Interviewer: The target is a HicB-like antitoxin domain-containing protein from Hyphomicrobiales: MKHFVGIVEKEPGSLWSIWFPDCPGCTTAAEDFETAVGQAKDALRLWVDAAADDGGAVILPRTLDQLRTDPAVLEALAQGHAAILVPLIQESGRSVRANISLDAGLLQSIDMAAKARGLTRSAFLASAAREKILAEV

The starting nanobody, numbered sequentially, is: EVQLVESGGGLVQPGGSLRLSCTASGMNIRKVTSGWYRQAPGNQRELAATINILGTTKYADSVKGRFTISRDKNTVYLQMNSLKPEDTAVYYCHLEKPLSPTTRDEYWGQGTQVTVSS

In silico complex, binder last:
Amino acid sequence: MKHFVGIVEKEPGSLWSIWFPDCPGCTTAAEDFETAVGQAKDALRLWVDAAADDGGAVILPRTLDQLRTDPAVLEALAQGHAAILVPLIQESGRSVRANISLDAGLLQSIDMAAKARGLTRSAFLASAAREKILAEV
Amino acid sequence: EVQLVESGGGLVQPGGSLRLSCTASGMNIRKVTSGWYRQAPGNQRELAATINILGTTKYADSVKGRFTISRDKNTVYLQMNSLKPEDTAVYYCHLEKPLSPTTRDEYWGQGTQVTVSS
Repeated sequence: MKHFVGIVEKEPGSLWSIWFPDCPGCTTAAEDFETAVGQAKDALRLWVDAAADDGGAVILPRTLDQLRTDPAVLEALAQGHAAILVPLIQESGRSVRANISLDAGLLQSIDMAAKARGLTRSAFLASAAREKILAEV
Repeated sequence: EVQLVESGGGLVQPGGSLRLSCTASGMNIRKVTSGWYRQAPGNQRELAATINILGTTKYADSVKGRFTISRDKNTVYLQMNSLKPEDTAVYYCHLEKPLSPTTRDEYWGQGTQVTVSS
């Protein structure tokens, strides 16, 4: 449950842009703010996964107090840009078996909903959990 | 030290295909935006294609539908199909690492010649 500080920028006539001081090169841009934030969550995950594959050091996000001394962050805040916290949800790409117990009626509803969407039970549950986790930010 | 090595250029007849490769060392291309620019004699260097961290691609109108950018580990590819004489140019690999709203590191290859001629 790590969070990274993202800097949100919007210029007149431009896209919404988000970049991460602690993840050099990790940026997104989109026509509207919610889309930009959603893309930023995905870009952050991909960037951190790529950094881990490099065999490099663990990326430890700086707090806003620490970032106040970073010249690029100071410049962005001075220009009136916003800082937001973006949660990192890492997926290893490896499936792990887990045992769960659910109400039988709910499980039947889950299976029906998954089938209607062309998904397996596991894929539906993973999708729903991701949506719930990201929505609570 | 970041180094970019391009390959795959050459002479091809109109309608032919080429696949350009750019191998990066000293940088993980999955952490940056990668792309190909081209410069024909007497013209300014122009964007041909890019691919960002999310895998989102963008193409110049002049190559859309004919060129495909992709990447694999530390190599960026440009598949060029249905080549035309106006595609004749030096093609440059480009990596862009944005650091702030106004600051970005850029890395360029030395270029590979593509000539489309009868």

Designer: All structures and binding outcomes here are computed predictions, not measurements.

Interviewer: Does T33I+K58E+S100T strengthen the binder's hold on the target?

Designer: Yes, predicted binding strengthens, so this mutant becomes the template for further edits. Binder positions 33 and 58 make no lasting contact before or after. In CDR3, Ser100 lies against the target's Trp19 and Ala72, while Thr100 keeps only Trp19, whose ring may suit the extra methyl. The binder's framework Lys73 gains a hydrogen bond to the target's Asp53 backbone, its Pro101 reaches target Ser17, and its Ile53 leaves target Cys26. No single edit can take the credit.

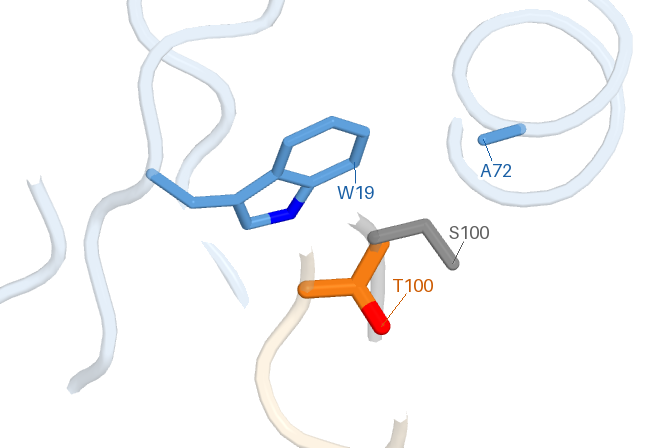
S100T beside target Trp19 and Ala72, with the old side chain gray, the new one orange and target residues blue. Throughout, dashed lines are the polar contacts of just the one model drawn; the text counts only contacts that most of the models share.

Interviewer: Is R30Y+P98G+T100I a better binder than the template?

Designer: No, it is predicted to be far poorer, with no reliable placement on the target. The template's Arg30, in CDR1, only grazes target Ala50, but its Pro98, in CDR3, rests against target Gly25 and Thr27 and makes backbone hydrogen bonds with both. Flexible glycine might unsettle that pairing, though the bulky Tyr30 or the loss of Thr100's hydroxyl could also contribute.

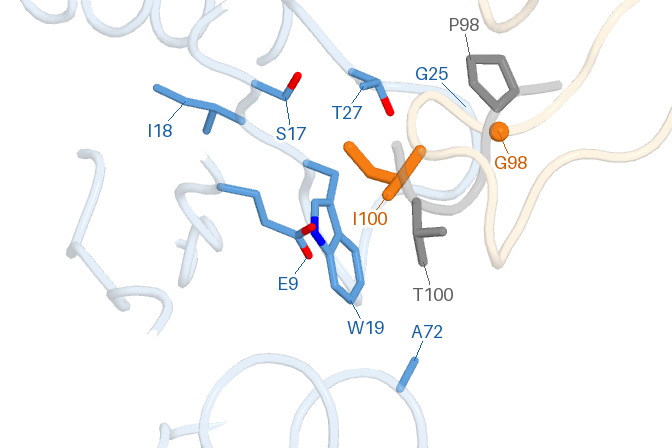
P98G and T100I laid onto the template's pose, near target Trp19, Gly25 and Thr27.

Interviewer: Would I53S+L99H lose grip on the target?

Designer: Yes, its predicted grip loosens greatly, and the pose is uncertain. In the template, Ile53 of CDR2 meets Ala43 on a target helix, and Leu99 of CDR3 meets Pro24 in a target loop. Both are nonpolar pairings, which a small serine and a polar histidine probably reproduce poorly.

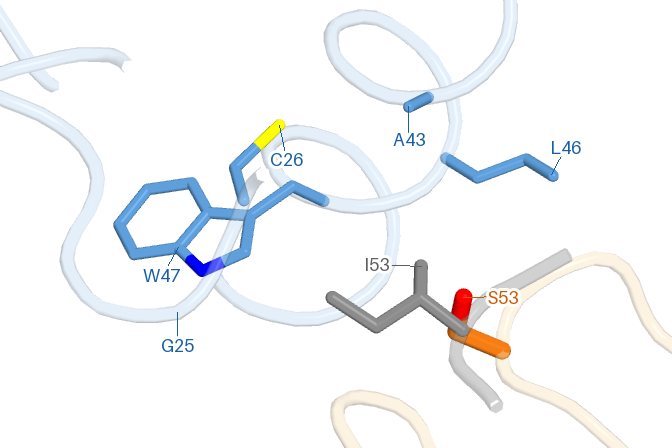
I53S near target Cys26, Ala43, Leu46 and Trp47.

Interviewer: Would I29A+K97M be expected to raise or lower binding?

Designer: Raise it, most likely, and this becomes the template. CDR1 position 29 has no persistent target contact as either residue. In CDR3, Met97 sits against the target's Pro24 just as Lys97 does, and an uncharged chain may suit that nonpolar ring better. The binder's Lys73 also gains contact with target Asp54. The two edits' contributions can't be separated.

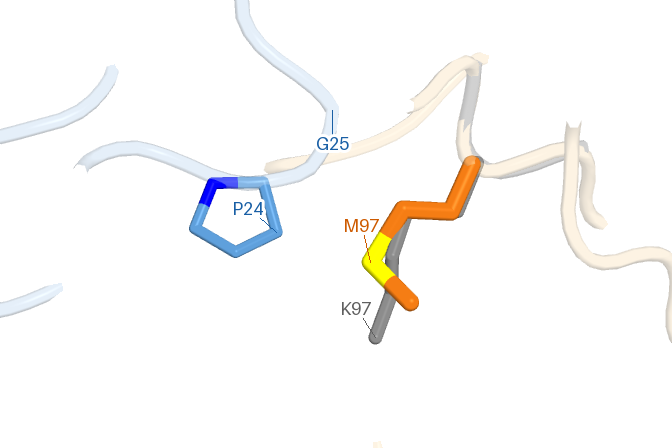
K97M beside target Pro24 and Gly25.

Interviewer: If the binder carried R30V+L54V, would binding get stronger?

Designer: No, it is predicted to weaken sharply, leaving no trustworthy pose. The template's Leu54, in CDR2, lies along the target helix at Gln39, Asp42 and Ala43. Valine is shorter and branches near the backbone, so it may not span that patch. Binder position 30 also loses its charge, which could matter despite its faint contact.

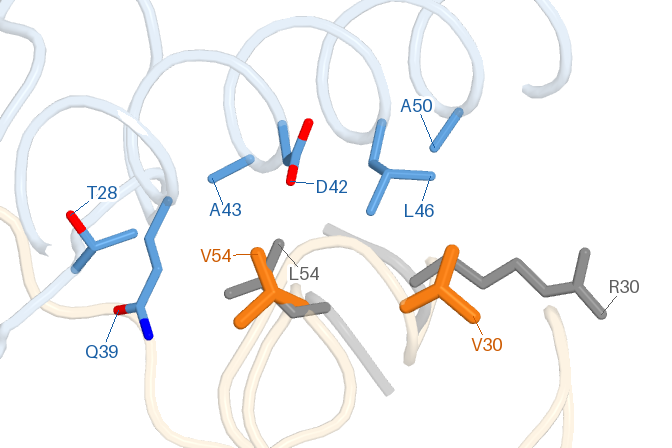
L54V and R30V, with target Gln39, Asp42, Ala43 and Ala50.

Interviewer: Is binding diminished in the L99R+T100A+P101E mutant?

Designer: Yes, heavily diminished in the prediction, as the CDR3 contacts rearrange. Arg99 leaves the target's Pro24 for its Trp19 and a salt bridge with its Glu9. Ala100 no longer holds Trp19. Where the binder's Pro101 covers target Glu9, Ser17 and Trp19, Glu101 turns to Pro24 instead. The new salt bridge apparently cannot make up for the disrupted packing.

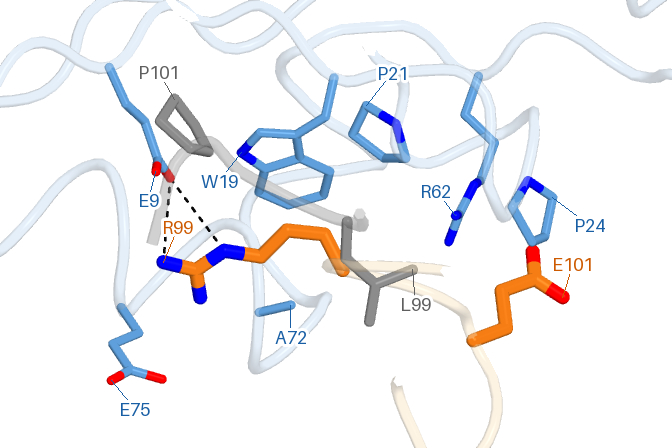
P101E and L99R near target Glu9, Trp19 and Pro24, with the old binder laid onto the new pose.

Interviewer: Does R30Y+I53M+L99I strengthen the hold?

Designer: No, predicted binding gets much weaker, and the binder has no dependable position. This template's Ile53 touches target Cys26, and its Leu99 touches target Pro24. Both replacements stay hydrophobic, so shape may matter as well as greasiness. However, R30Y also appears in an earlier mutant that loses its pose, and could be responsible.

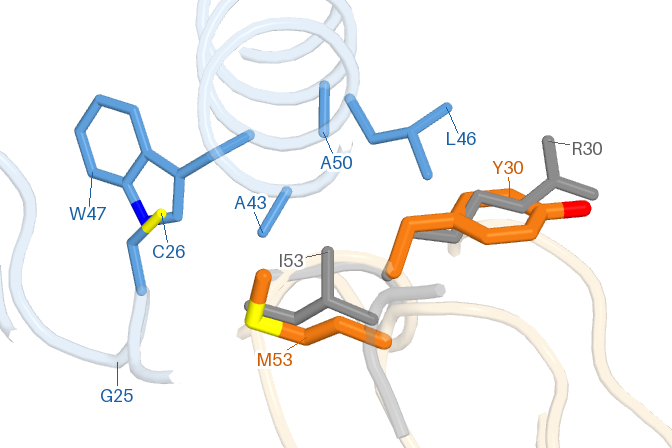
I53M and R30Y, with target Cys26, Ala43, Leu46 and Ala50.

Interviewer: Does R30L+K31V+L54A make a better binder?

Designer: No, a far poorer one by prediction, with no clear pose. The template's Lys31, in CDR1, lays its chain along the target's Trp47, Ala50 and Ala51 and forms a salt bridge with its Asp54. Valine offers neither that reach nor the charge. The mutant also removes most of Leu54's side chain and the charge of Arg30, so several causes are plausible.

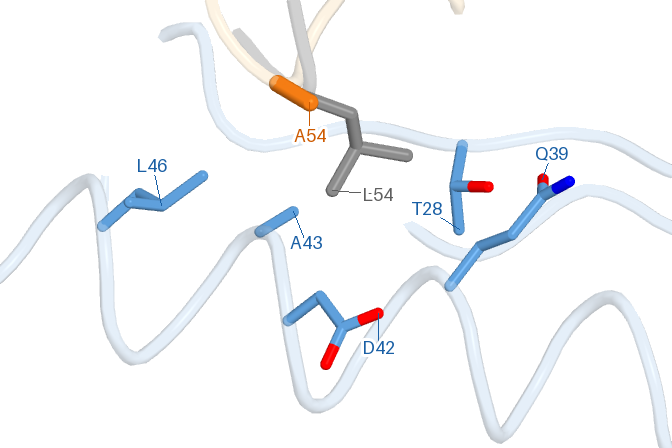
L54A facing target Gln39, Asp42, Ala43 and Leu46.

Interviewer: Would K31I+L99N lose grip?

Designer: Yes, its modelled grip loosens greatly. Ile31 keeps only the target's Trp47, giving up both alanines and the Asp54 salt bridge. The binder's Lys73 also loses target Asp53 and Asp54. Asn99 trades leucine's packing against Pro24 for glancing contacts with that loop and nearby strands. A new salt bridge from binder Arg30 to target Asp53, and contact from binder Ile53 to target Trp47, evidently don't compensate.

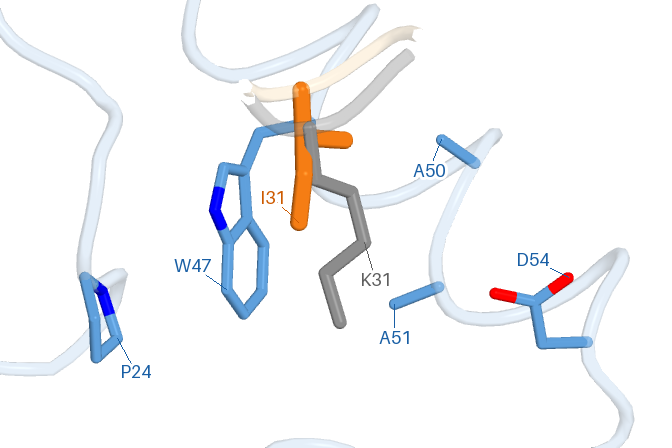
K31I beside target Trp47, Ala50, Ala51 and Asp54.

Interviewer: Would P98D+L99V be expected to raise or lower binding?

Designer: Lower it, most likely. Asp98 still touches the target's Thr27 but loses proline's packing and backbone hydrogen bond with Gly25. The shorter Val99 lets go of target Pro24 and only brushes Trp19 and Gly25. Although the binder's Met97 picks up Gly25, CDR3 seems less well seated on this loop.

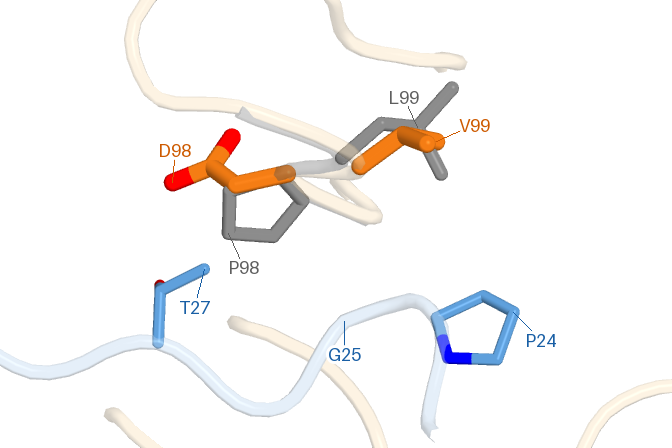
P98D and L99V, with target Pro24, Gly25 and Thr27.

Interviewer: If the binder carried R30K+P98R+D105N, would binding get stronger?

Designer: Yes, it is predicted to get stronger, and this is the new template. Lys30 skims target Ala50 as arginine does, and CDR3 position 105 stays off the target. Arg98 gives up proline's contacts for a backbone hydrogen bond to target Thr27. The contacts alone don't explain the gain. P98R and D105N both make the binder more positive, which may suit a site containing several acidic residues.

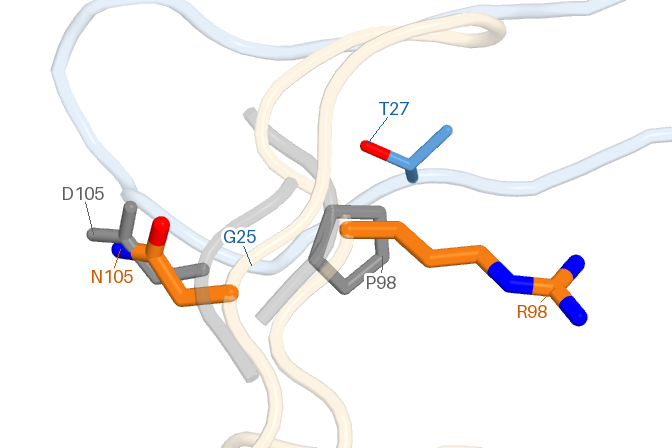
P98R and D105N, with target Gly25 and Thr27.

Interviewer: Is binding diminished with K30M+I53W+L99R?

Designer: Yes, severely in the prediction, and no convincing pose emerges. Tryptophan may be too large for the spot where the binder's Ile53 meets target Ala43. Arg99 puts a charge where leucine covers target Pro24, and Met30 removes a charge near the helix. Any of these could contribute.

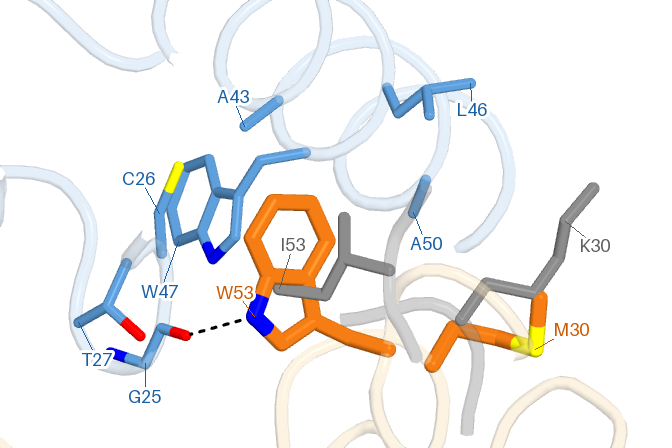
I53W and K30M, with target Cys26, Ala43, Trp47 and Ala50.

Interviewer: Does I53F+R98Q strengthen the hold?

Designer: No, predicted binding gets far weaker, without a reliable pose. Phenylalanine's rigid ring may fit poorly beside target Ala43. Gln98 could in principle keep arginine's backbone hydrogen bond to target Thr27, but it lacks the charge. Binder position 53 has now fared badly with smaller, more flexible and aromatic residues, though always alongside other edits.

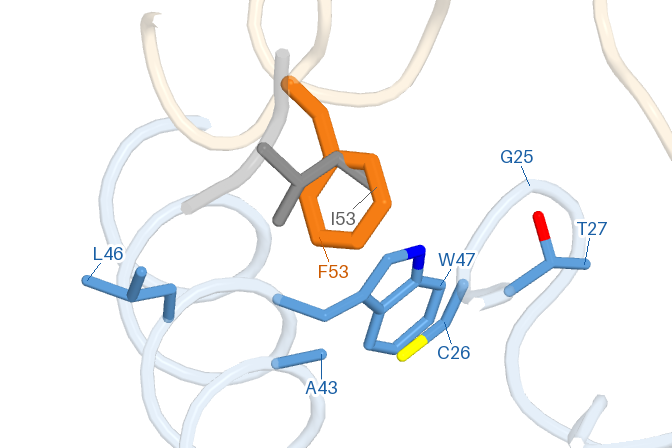
I53F near target Cys26, Ala43, Leu46 and Trp47.

Interviewer: Is M97E+R98P+T100S a better binder than the template?

Designer: No, it is predicted to be poorer. Glu97 still touches the target's Pro24, Ser100 still touches its Trp19, and Pro98 recovers the Gly25 hydrogen bond and the packing against Gly25 and Thr27. Lost contacts therefore hardly explain the drop. CDR3 becomes more negative, though, and a carboxylate may be ill suited to lying against a proline ring.

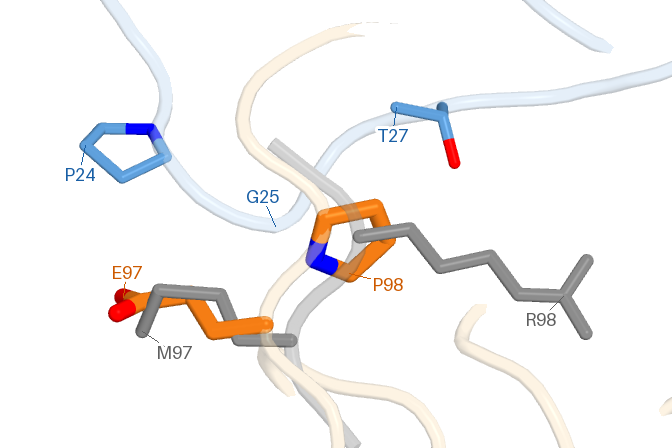
R98P and M97E beside target Pro24, Gly25 and Thr27.

Interviewer: Would T100S+P101G lose grip?

Designer: No, its predicted grip stays about the same, and the template is kept. Ser100 retains the target's Trp19, while Gly101 loses Ser17 and only grazes Glu9 and Trp19. The binder's Arg98 swaps its Thr27 hydrogen bond for a salt bridge with target Glu9, and its Ile53 and Met97 pick up target Cys26 and Gly25, respectively. These gains may offset the lost proline packing.

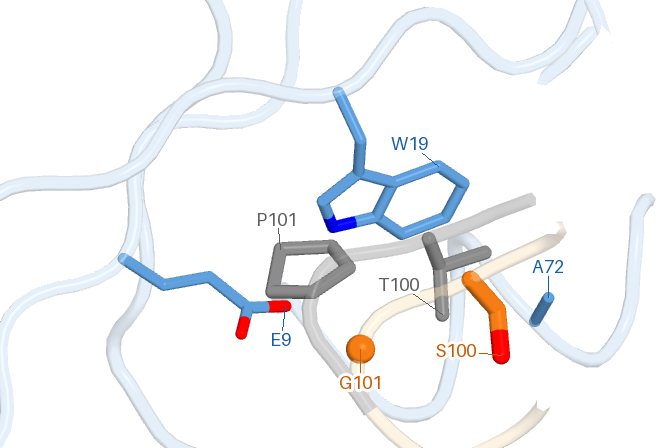
P101G and T100S near target Glu9, Trp19 and Ala72, with the old binder laid onto the new pose.

Interviewer: Which design comes out best overall?

Designer: The template carrying I29A+R30K+T33I+K58E+K97M+P98R+S100T+D105N. It is predicted to bind far better than the start, with a confidently modelled interface: EVQLVESGGGLVQPGGSLRLSCTASGMNAKKVISGWYRQAPGNQRELAATINILGTTEYADSVKGRFTISRDKNTVYLQMNSLKPEDTAVYYCHLEMRLTPTTRNEYWGQGTQVTVSS

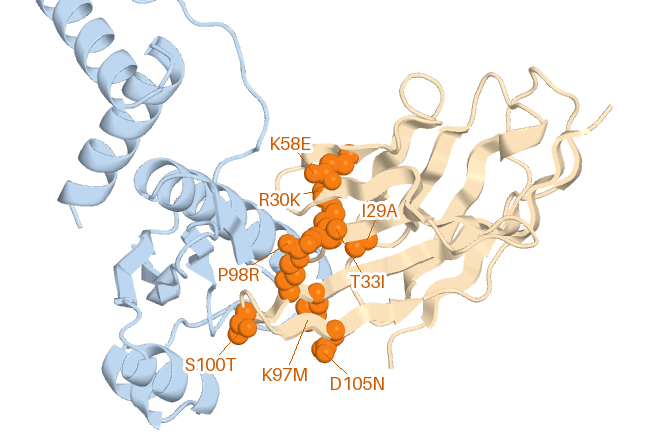
The final complex, with the target pale blue, the binder pale orange and side chains that differ from the start as orange spheres.

Interviewer: What does this target want from a binder?

Designer: Along the target's helical surface, the predictions favor keeping the starting contacts. The binder's Asn28 hydrogen-bonds to target Asp54 and the Ala50 backbone. Its Lys31 supplies a long chain for Trp47, Ala50 and Ala51 and a charge for Asp54, while its Lys73 reaches the Asp53 backbone. Binder positions 53 and 54 favor isoleucine and leucine, medium-sized aliphatic residues against the patch around target Ala43. Binder position 30 fares well only as arginine or lysine.

In CDR3, the predictions favor nonpolar Met97 and Leu99 against target Pro24, Arg98 beside target Thr27, and a small threonine or serine at 100 against target Trp19. The binder's Pro101 covers target Glu9, Ser17 and Trp19, though glycine is tolerated alongside Ser100.

The predictions argue against acidic residues at binder positions 97, 98 and 101, removing the positive charge at 30 or 31, shortening Leu54, and replacing Ile53 or Leu99, even with other hydrophobic residues. Because every mutant combines edits, these preferences are inferred from recurring patterns, and none is established for a single position.